Tuning a nanobody against a bacterial Sel1 repeat protein

The target, a Sel1 repeat family protein or possibly one domain of it: MILADYIAGEEANQRGDRQTAFQEFYAAAQKGDGRAYGKLGSMYLYGLGTKKDYHQAYIWFHMGYLTGERESERFRDAASSMMNRKEYLKAVDAAEIQRVKLNLGTEPPQQMPPKPNR

The starting binder, a 124-residue nanobody: QVKLEESGGGSVQTGGSLRLTCAASGRTSSISLMGWFRQAPGKEREFVSGILVFVGLVGYADSVKGRFTISRDNAKNTVDLQMNSLKPEDTAIYYCAANVGLSFDEDPDKYDYWGQGTQVTVSS

Backbone model:
Amino acid sequence: MILADYIAGEEANQRGDRQTAFQEFYAAAQKGDGRAYGKLGSMYLYGLGTKKDYHQAYIWFHMGYLTGERESERFRDAASSMMNRKEYLKAVDAAEIQRVKLNLGTEPPQQMPPKPNR
Amino acid sequence: QVKLEESGGGSVQTGGSLRLTCAASGRTSSISLMGWFRQAPGKEREFVSGILVFVGLVGYADSVKGRFTISRDNAKNTVDLQMNSLKPEDTAIYYCAANVGLSFDEDPDKYDYWGQGTQVTVSS
């Protein structure tokens, strides 16, 4: 049953039914189906099947990034660039809450040491 | 740079089908959006269909919804447009386009790269 929301979302997407695709990908993401994170983030970023919402786009692209979707980092950063500092800090806090809710780690699975900040 | 090449155009009778393919080469890893536009004689270039290549989200112009299907093959860097139930008003030069930025739009001015075009002719 977990897979039904994602599959229904993809079927709706393939038909161009953006509202249904959004609803199903939203449900799949809330249930922890990682395949939906980048799609949901994209739908919020571009206003596909929902109104543009850079706060929500940031959250879901961050979830995608944490599951190893490298492109989600780039799109997460694009969403953050559309927000002022106050909005960005709220999105960071909300993303941490969502990370904990979904029981995700704090770093992507294939981790490289970050460059030293010296 | 990115180079786009269209193929699959031709002539078909009303009700027929054609499949267009756009092959991308060059620095394709930066492509975020690929799409199809068309231009009939004396008309402006108009959006037909697009796909966000990393996530597979698609869009269609209302005039082709239900008749055209866009799909991708990221391993081959190709995007296909399956055109069914073709009508004479679908007659146009079809262009593949790509955006390497982070914008999604149906506005042709937002696309960075364009193919040469392929003619589709639908007869009565």
């Amino acid at each position: 049953m977990i897979l039904a929301d994602y599959i229904a979302g993809e079927e709706a997407n393939q038909r161009g039914d953006r509202q249904t695709a959004f609803q199903e990908f939203y449900a799949a993401a809330q249930k922890g189906d990682g395949r939906a994170y980048g799609k949901l983030g994209s739908m919020y970023l571009y206003g596909l099947g929902t109104k543009k919402d850079y706060h929500q786009a940031y959250i879901w692209f961050h979830m995608g990034y944490l599951t190893g979707e490298r492109e989600s980092e780039r799109f997460r950063d694009a969403a953050s660039s559309m927000m002022n500092r106050k909005e960005y800090l709220k999105a960071v806090d909300a993303a941490e809450i969502q990370r904990v809710k979904l029981n995700l780690g704090t770093e992507p699975p294939q981790q490289m040491p970050p460059k030293p900040n010296r | 740079q990115v180079k786009l090449e269209e193929s699959g155009g031709g002539s078909v009778q009303t009700g027929g089908s054609l499949r267009l393919t756009c092959a991308a080469s060059g620095r394709t890893s930066s492509i975020s959006l690929m799409g199809w536009f068309r231009q009939a004689p004396g008309k402006e270039r108009e959006f037909v269909s697009g796909i966000l290549v990393f996530v597979g989200l698609v869009g269609y112009a209302d005039s082709v919804k239900g008749r055209f299907t866009i799909s991708r093959d990221n391993a081959k860097n190709t995007v296909d447009l399956q055109m069914n139930s073709l009508k004479p008003e679908d007659t146009a030069i079809y262009y593949c386009a790509a955006n390497v930025g982070l914008s999604f739009d149906e506005d042709p001015d937002k696309y960075d790269y364009w193919g040469q075009g392929t003619q589709v002719t639908v007869s009565s």

The site is mostly helical. The binder's CDR2 loop lies across target Asn13, Gly38, Lys39, Met43, Tyr46, Glu71 and Phe75, while CDR3 meets target Tyr46, Leu48, Phe75 and Ala78. Numbering runs sequentially along each chain, not by an antibody scheme. All structures and outcomes here are computed predictions, untested by experiment. Each round mutates the binder and compares it with the working design, the best so far.

Round one changes Ser103 to Ala and Phe104 to Trp in CDR3. The serine only grazes target Tyr46, and the phenylalanine rests against target Tyr46 and Leu48. The variant is predicted to bind better and becomes the working design. Ala103 remains peripheral, while Trp104 meets target Arg18 and Leu48. A broad indole ring suits an arginine neighbor, which may outweigh the loss of binder Leu102's backbone hydrogen bond to target Tyr46, though neither mutation is tested alone.

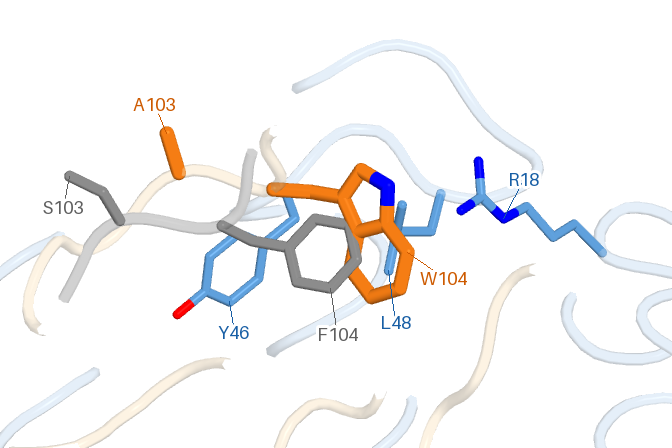
Phe104 to Trp and Ser103 to Ala near target Arg18, Tyr46 and Leu48, with old side chains gray, new ones orange and target residues blue. In every panel, a dashed line is a polar contact in that particular model; the text follows the consensus of the predictions, so the two can differ.

Round two makes Leu52 to Ile, Phe54 to Tyr and Leu57 to Tyr in CDR2. These positions touch, respectively, target Tyr46; Glu71, Ser72 and Phe75; and Lys39 and Met43. Predicted binding is far worse, so the working design stands. Ile52 keeps its partner and Tyr54 loses Ser72, but Tyr57 moves over to target Asn13, Gly16, Arg18 and Leu48, hydrogen bonding to the arginine. The pose shifts, and binder Val58 loses target Asn13. Tyrosine may fit poorly where Leu57 sat.

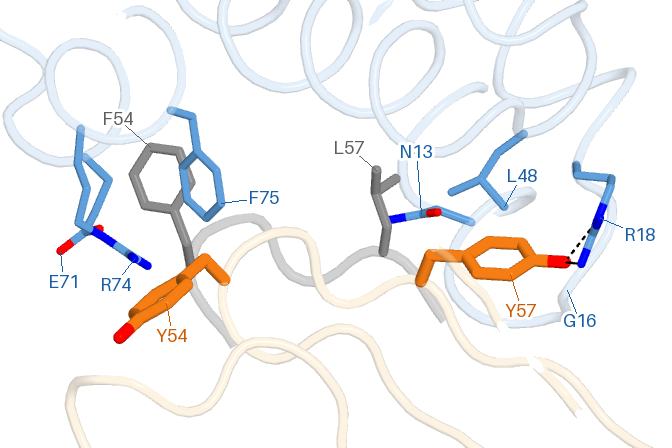
Phe54 to Tyr and Leu57 to Tyr, with target residues including Asn13, Arg18, Glu71 and Phe75.

In round three, Ser32 to Asn in CDR1 accompanies Val55 to Thr in CDR2. The serine hardly reaches target Tyr46. The valine lies against target Gly38, Lys39 and Ser42, with a backbone hydrogen bond to Lys39. This pair is predicted to bind better, and both mutations are kept. Asn32 hydrogen bonds to target Arg74 and leans on Phe75, while Thr55 retains Lys39 and Ser42. Plausibly the longer asparagine brings CDR1 into play, and threonine preserves valine's branched shape while offering a hydroxyl to polar surroundings.

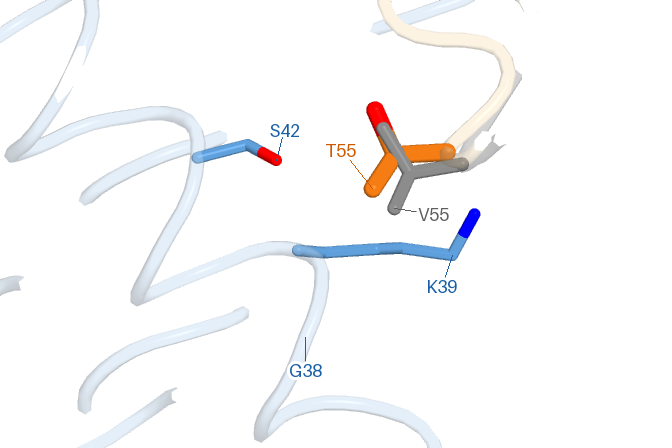
Val55 to Thr beside target Gly38, Lys39 and Ser42.

Round four tries Val58 to Asn and Ala103 to Val. Val58 touches target Asn13 and makes backbone hydrogen bonds to it and to Arg18; Ala103 skims target Tyr46. The result is predicted to bind far worse and is dropped. Asn58 holds Asn13 but loses the Arg18 bond, and Val103 gains nothing. Binder Leu57 exchanges target Ser42 for Phe25, and binder Tyr60 loses a hydrogen bond to the backbone of target Gln14. Valine favors an extended backbone, so replacing it at 58 may unsettle this stretch.

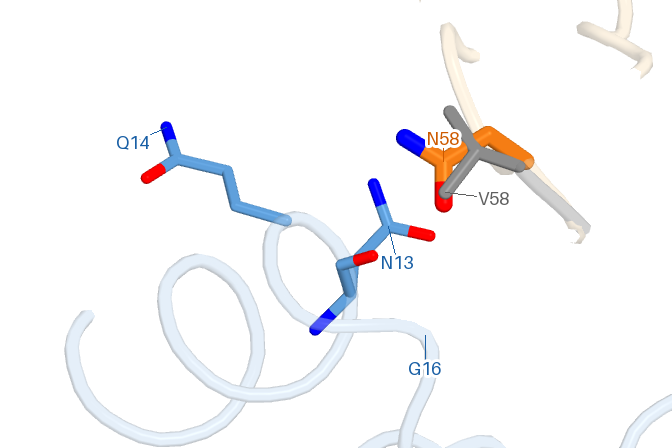
Val58 to Asn near target Asn13, Gln14 and Gly16.

Round five combines Ile31 to Thr in CDR1, Val53 to Trp in CDR2 and Gly101 to Ala in CDR3. The first two positions have no lasting target contact, and the glycine only brushes target Tyr46. The prediction is for better binding, making this the working design. The new side chains are no more engaged than the old ones. However, binder Ser29 now lies against target Arg74, and binder Asn32 switches its hydrogen bond from Arg74 to Tyr46, while Tyr60's bond to target Gln14 goes. The effect may be indirect, through loop shape, and cannot be assigned to one mutation.

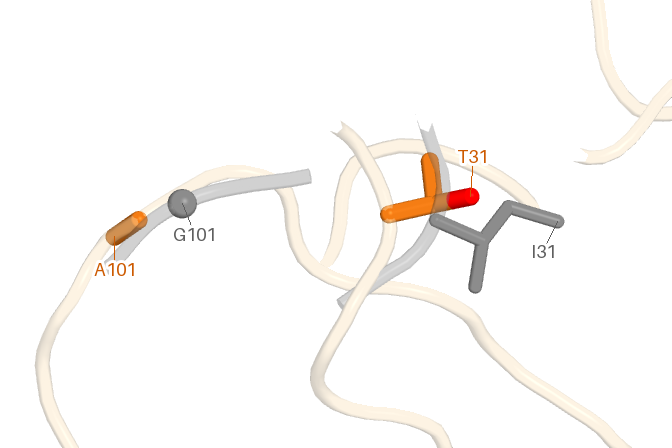
Gly101 to Ala and Ile31 to Thr, with no target residue close enough to be drawn.

Round six brings Asn32 to Asp and Phe54 to Thr. Asn32 bonds to target Tyr46 and touches Phe75, while Phe54 now nestles among target Phe61, Glu69, Glu71, Ser72 and Phe75. The variant is predicted to bind about as well, and the working design stays. Asp32 reproduces asparagine's contacts, as its similar shape would suggest. Thr54 keeps only Glu71 and Phe75, and binder Thr55 loses target Ser42. The contacts do not explain why giving up the ring costs so little.

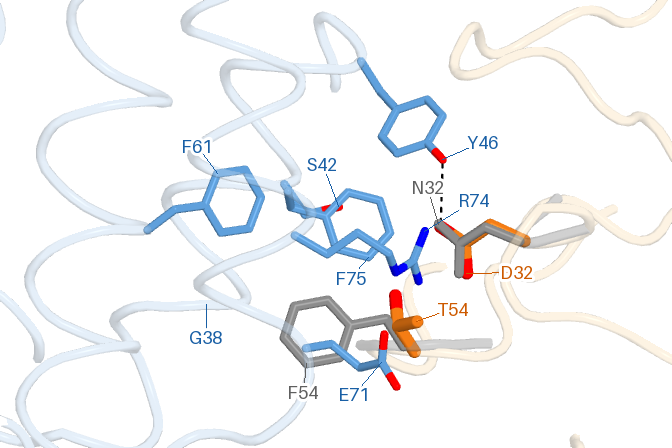
Phe54 to Thr and Asn32 to Asp, with target residues including Tyr46, Phe61, Glu71 and Phe75.

Round seven pairs Phe54 to Gln with Ala103 to Tyr. The phenylalanine occupies the patch around target Phe61 and Phe75, and the alanine sits at the fringe of target Tyr46 and Lys52. Binding is predicted to be far worse, and neither mutation is retained. Gln54 keeps Glu71 and Phe75, and Tyr103 only skims target Tyr46, Tyr54 and Met82. Binder Ser29 and Thr55 lose their packing with target Arg74 and Ser42. Since threonine is tolerated at 54 with the same partners, glutamine's flexibility or the bulk at 103 may matter more than the missing ring.

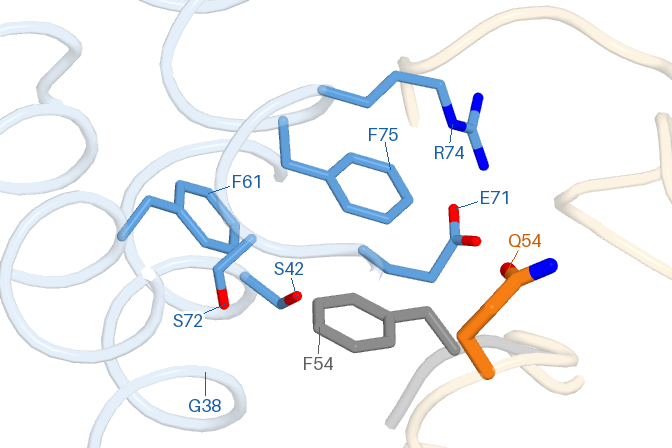
Phe54 to Gln among target residues including Phe61, Glu71, Ser72 and Phe75.

Round eight rewrites the middle of CDR2 with Thr55 to Ala, Gly56 to Arg and Leu57 to Gly. The backbones of Thr55 and Gly56 bond to target Lys39 and Asn13 respectively, and Leu57 lies among target Lys39, Ser42, Met43 and Leu48. This variant is predicted to bind far worse and is set aside. It has no reliable placement on the target, so new contacts cannot be read. Stripping away packing side chains while replacing a glycine, which permits unusual backbone angles, could well disrupt the loop.

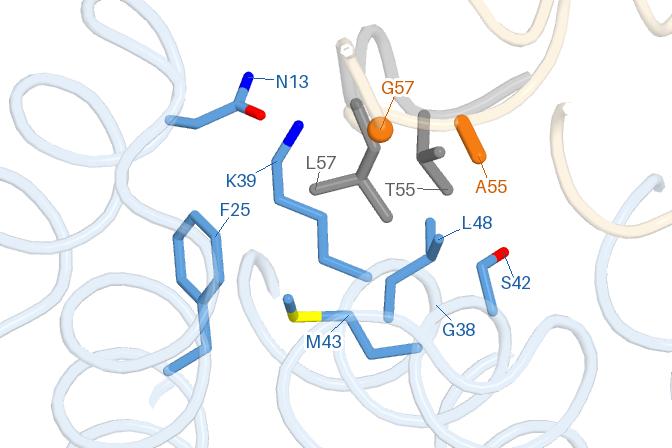
Leu57 to Gly and Thr55 to Ala, laid onto the earlier design's pose near target Asn13, Lys39, Ser42, Met43 and Leu48.

Round nine tests Asn32 to Phe and Thr55 to Gln. The asparagine engages target Tyr46 and Phe75, the threonine target Lys39 and Ser42. Worse binding is predicted, leaving the working design unchanged. Gln55 keeps the backbone bond, adds a hydrogen bond to Ser42 and reaches Phe75. Phe32, though, finds no steady partner, and binder Ser29 stops packing against target Arg74. The gains at 55 may not repay a loosened CDR1.

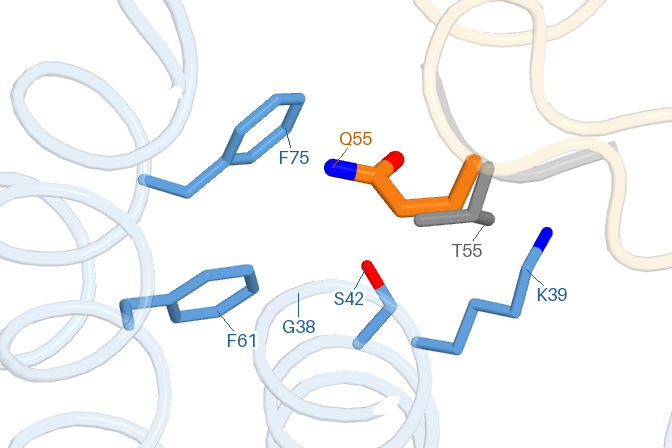
Thr55 to Gln with target Gly38, Lys39, Ser42, Phe61 and Phe75.

Round ten uses Asn32 to Asp with Leu57 to Phe. Asn32 contacts target Tyr46 and Phe75, and Leu57 sits between target Lys39, Ser42, Met43 and Leu48. The pair is predicted to bind worse and is discarded. Asp32 again preserves its contacts, and Phe57 keeps leucine's partners while adding target Asn13 and Phe25. Because Asp32 appears in the neutral sixth round, suspicion falls on the ring, which may crowd the site. Touching more residues need not mean fitting better.

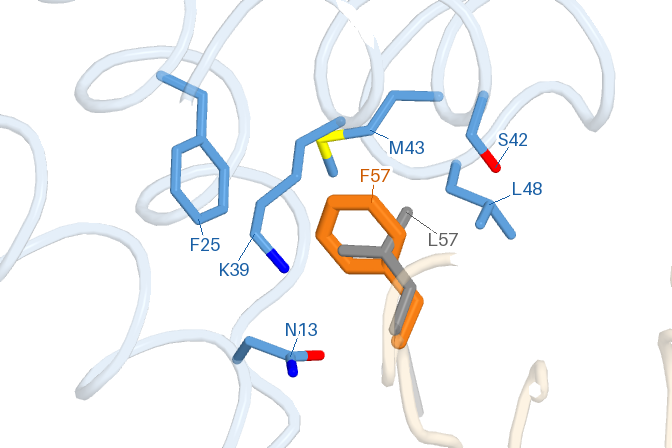
Leu57 to Phe among target Asn13, Phe25, Lys39, Ser42, Met43 and Leu48.

Round eleven introduces Phe54 to Ser, Thr55 to Arg and Ala101 to Leu. These replace the ring beside target Phe61 and Phe75, the side chain against target Lys39 and Ser42, and a marginal neighbor of target Tyr46. The variant is predicted to bind far worse and goes no further. No trustworthy arrangement of the complex emerges. One possibility is that a long, positive arginine is unwelcome in the close quarters beside Lys39, but the other mutations may contribute.

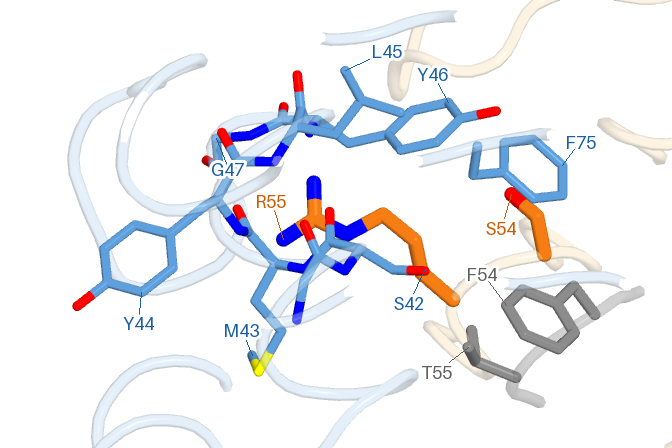
Phe54 to Ser and Thr55 to Arg, laid onto the earlier design's pose near target residues including Ser42, Met43, Tyr46 and Phe75.

Round twelve makes Phe54 to Asp and Ala103 to Thr. Phe54's neighbors include target Glu69, Glu71 and Phe75, while Ala103 lightly meets target Tyr46 and Lys52. Predicted binding is worse, so both are rejected. Asp54 retains only Phe75, Thr103 stays marginal, and binder Ser29 and Thr55 again lose packing with target Arg74 and Ser42. A carboxylate is probably repelled by the nearby glutamates.

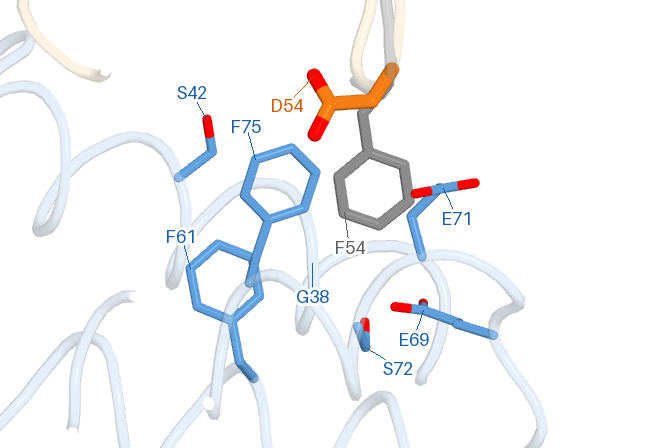
Phe54 to Asp with target residues including Phe61, Glu69, Glu71 and Phe75.

Round thirteen spans the loops with Ser29 to Gln, Phe54 to Tyr and Leu102 to Phe. Ser29 hydrogen bonds to target Arg74, Phe54 fills its patch by target Phe61, and Leu102 rests on target Phe75. The combination is predicted to bind worse and is not adopted. Gln29 adds hydrogen bonds, including one to target Glu71, and Phe102 gains target Leu45 and Ala78. But Tyr54 loses Phe61, Glu69 and Ser72, and binder Thr55 loses target Ser42. The added hydroxyl may push the ring out of position.

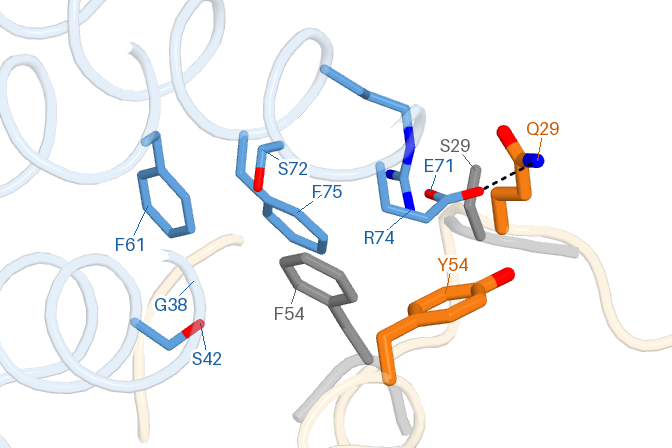
Phe54 to Tyr and Ser29 to Gln, with target residues including Phe61, Glu71, Arg74 and Phe75.

Round fourteen applies Asn32 to Ser, Leu52 to Phe and Thr55 to Gly. Asn32 and Leu52 both contact target Tyr46, and Thr55 holds target Lys39 and Ser42. The prediction is far worse binding, and the working design remains. Ser32 has no stable contact, and Gly55 keeps only its backbone bond. Phe52 adds target Leu48, but binder Trp104 loses target Tyr46 and Ser29 loses packing with target Arg74. The smaller residues likely leave gaps, and the new ring may compete with Trp104.

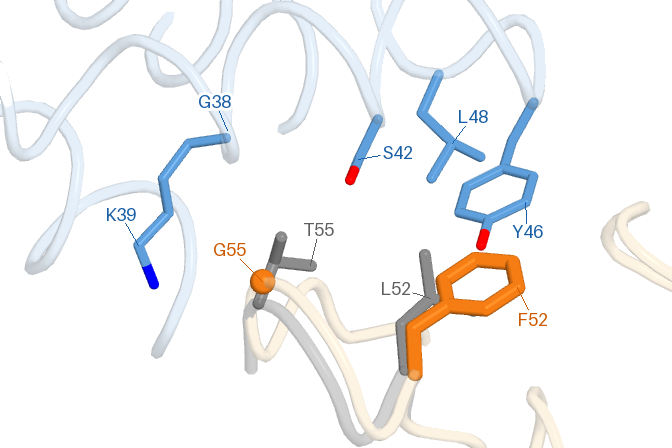
Thr55 to Gly and Leu52 to Phe near target Gly38, Lys39, Ser42, Tyr46 and Leu48.

Round fifteen changes Ser29 to Ala and Trp104 to Phe. The serine bonds to target Arg74, and the tryptophan spans target Arg18, Tyr46 and Leu48. This variant is predicted to bind far worse and is not kept. Ala29 only grazes target Glu71 and Arg74, Phe104 only grazes Arg18 and Tyr46, and binder Thr55 loses target Ser42. Removing the hydroxyl and shrinking the ring probably loosens both flanks of the interface.

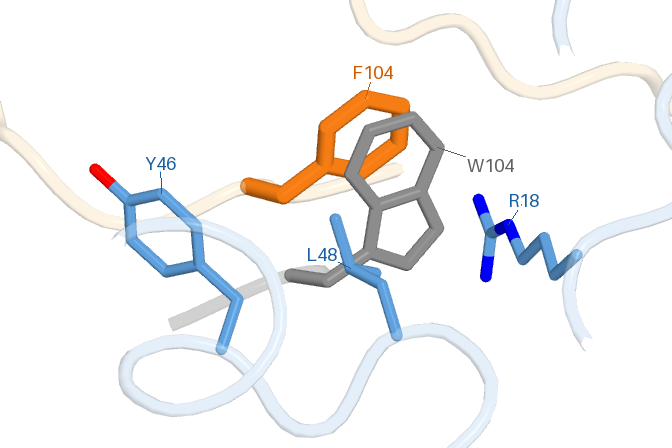
Trp104 to Phe beside target Arg18, Tyr46 and Leu48.

The best design overall comes from round five. It carries Ile31 to Thr, Ser32 to Asn, Val53 to Trp, Val55 to Thr, Gly101 to Ala, Ser103 to Ala and Phe104 to Trp. It is predicted to bind far better than the start, with a confidently modelled interface.

Its sequence: QVKLEESGGGSVQTGGSLRLTCAASGRTSSTNLMGWFRQAPGKEREFVSGILWFTGLVGYADSVKGRFTISRDNAKNTVDLQMNSLKPEDTAIYYCAANVALAWDEDPDKYDYWGQGTQVTVSS

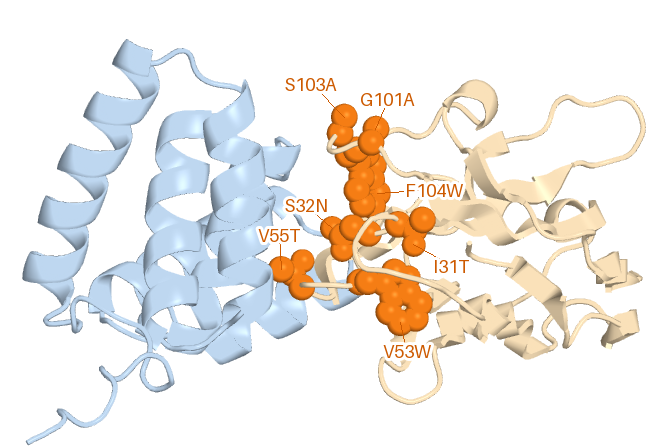
The final complex, with the target pale blue, the binder pale orange and side chains that differ from the start as orange spheres.

Mutations always come in groups here, so preferences at single positions are inferences. The predictions favor a CDR2 whose backbone bonds to target Lys39 and Asn13, with a compact threonine at 55, glycine at 56, leucine at 57 and valine at 58. At binder position 54 they favor phenylalanine against target Phe61 and Phe75, although threonine is tolerated alongside Asp32. Around this core, they favor binder Trp104 across target Arg18, Tyr46 and Leu48, binder leucines at 52 and 102 against target Tyr46 and Phe75, and short hydrogen bonding side chains in CDR1: Ser29 for target Arg74, and Asn32, or perhaps Asp, for target Tyr46.

The predictions argue against aromatic rings at binder positions 32 and 57; tyrosine, glutamine, serine or aspartate at 54; very small or long side chains at 55; and anything larger than alanine at 103. Across this site, they reward keeping the loops seated more than adding contacts with larger side chains.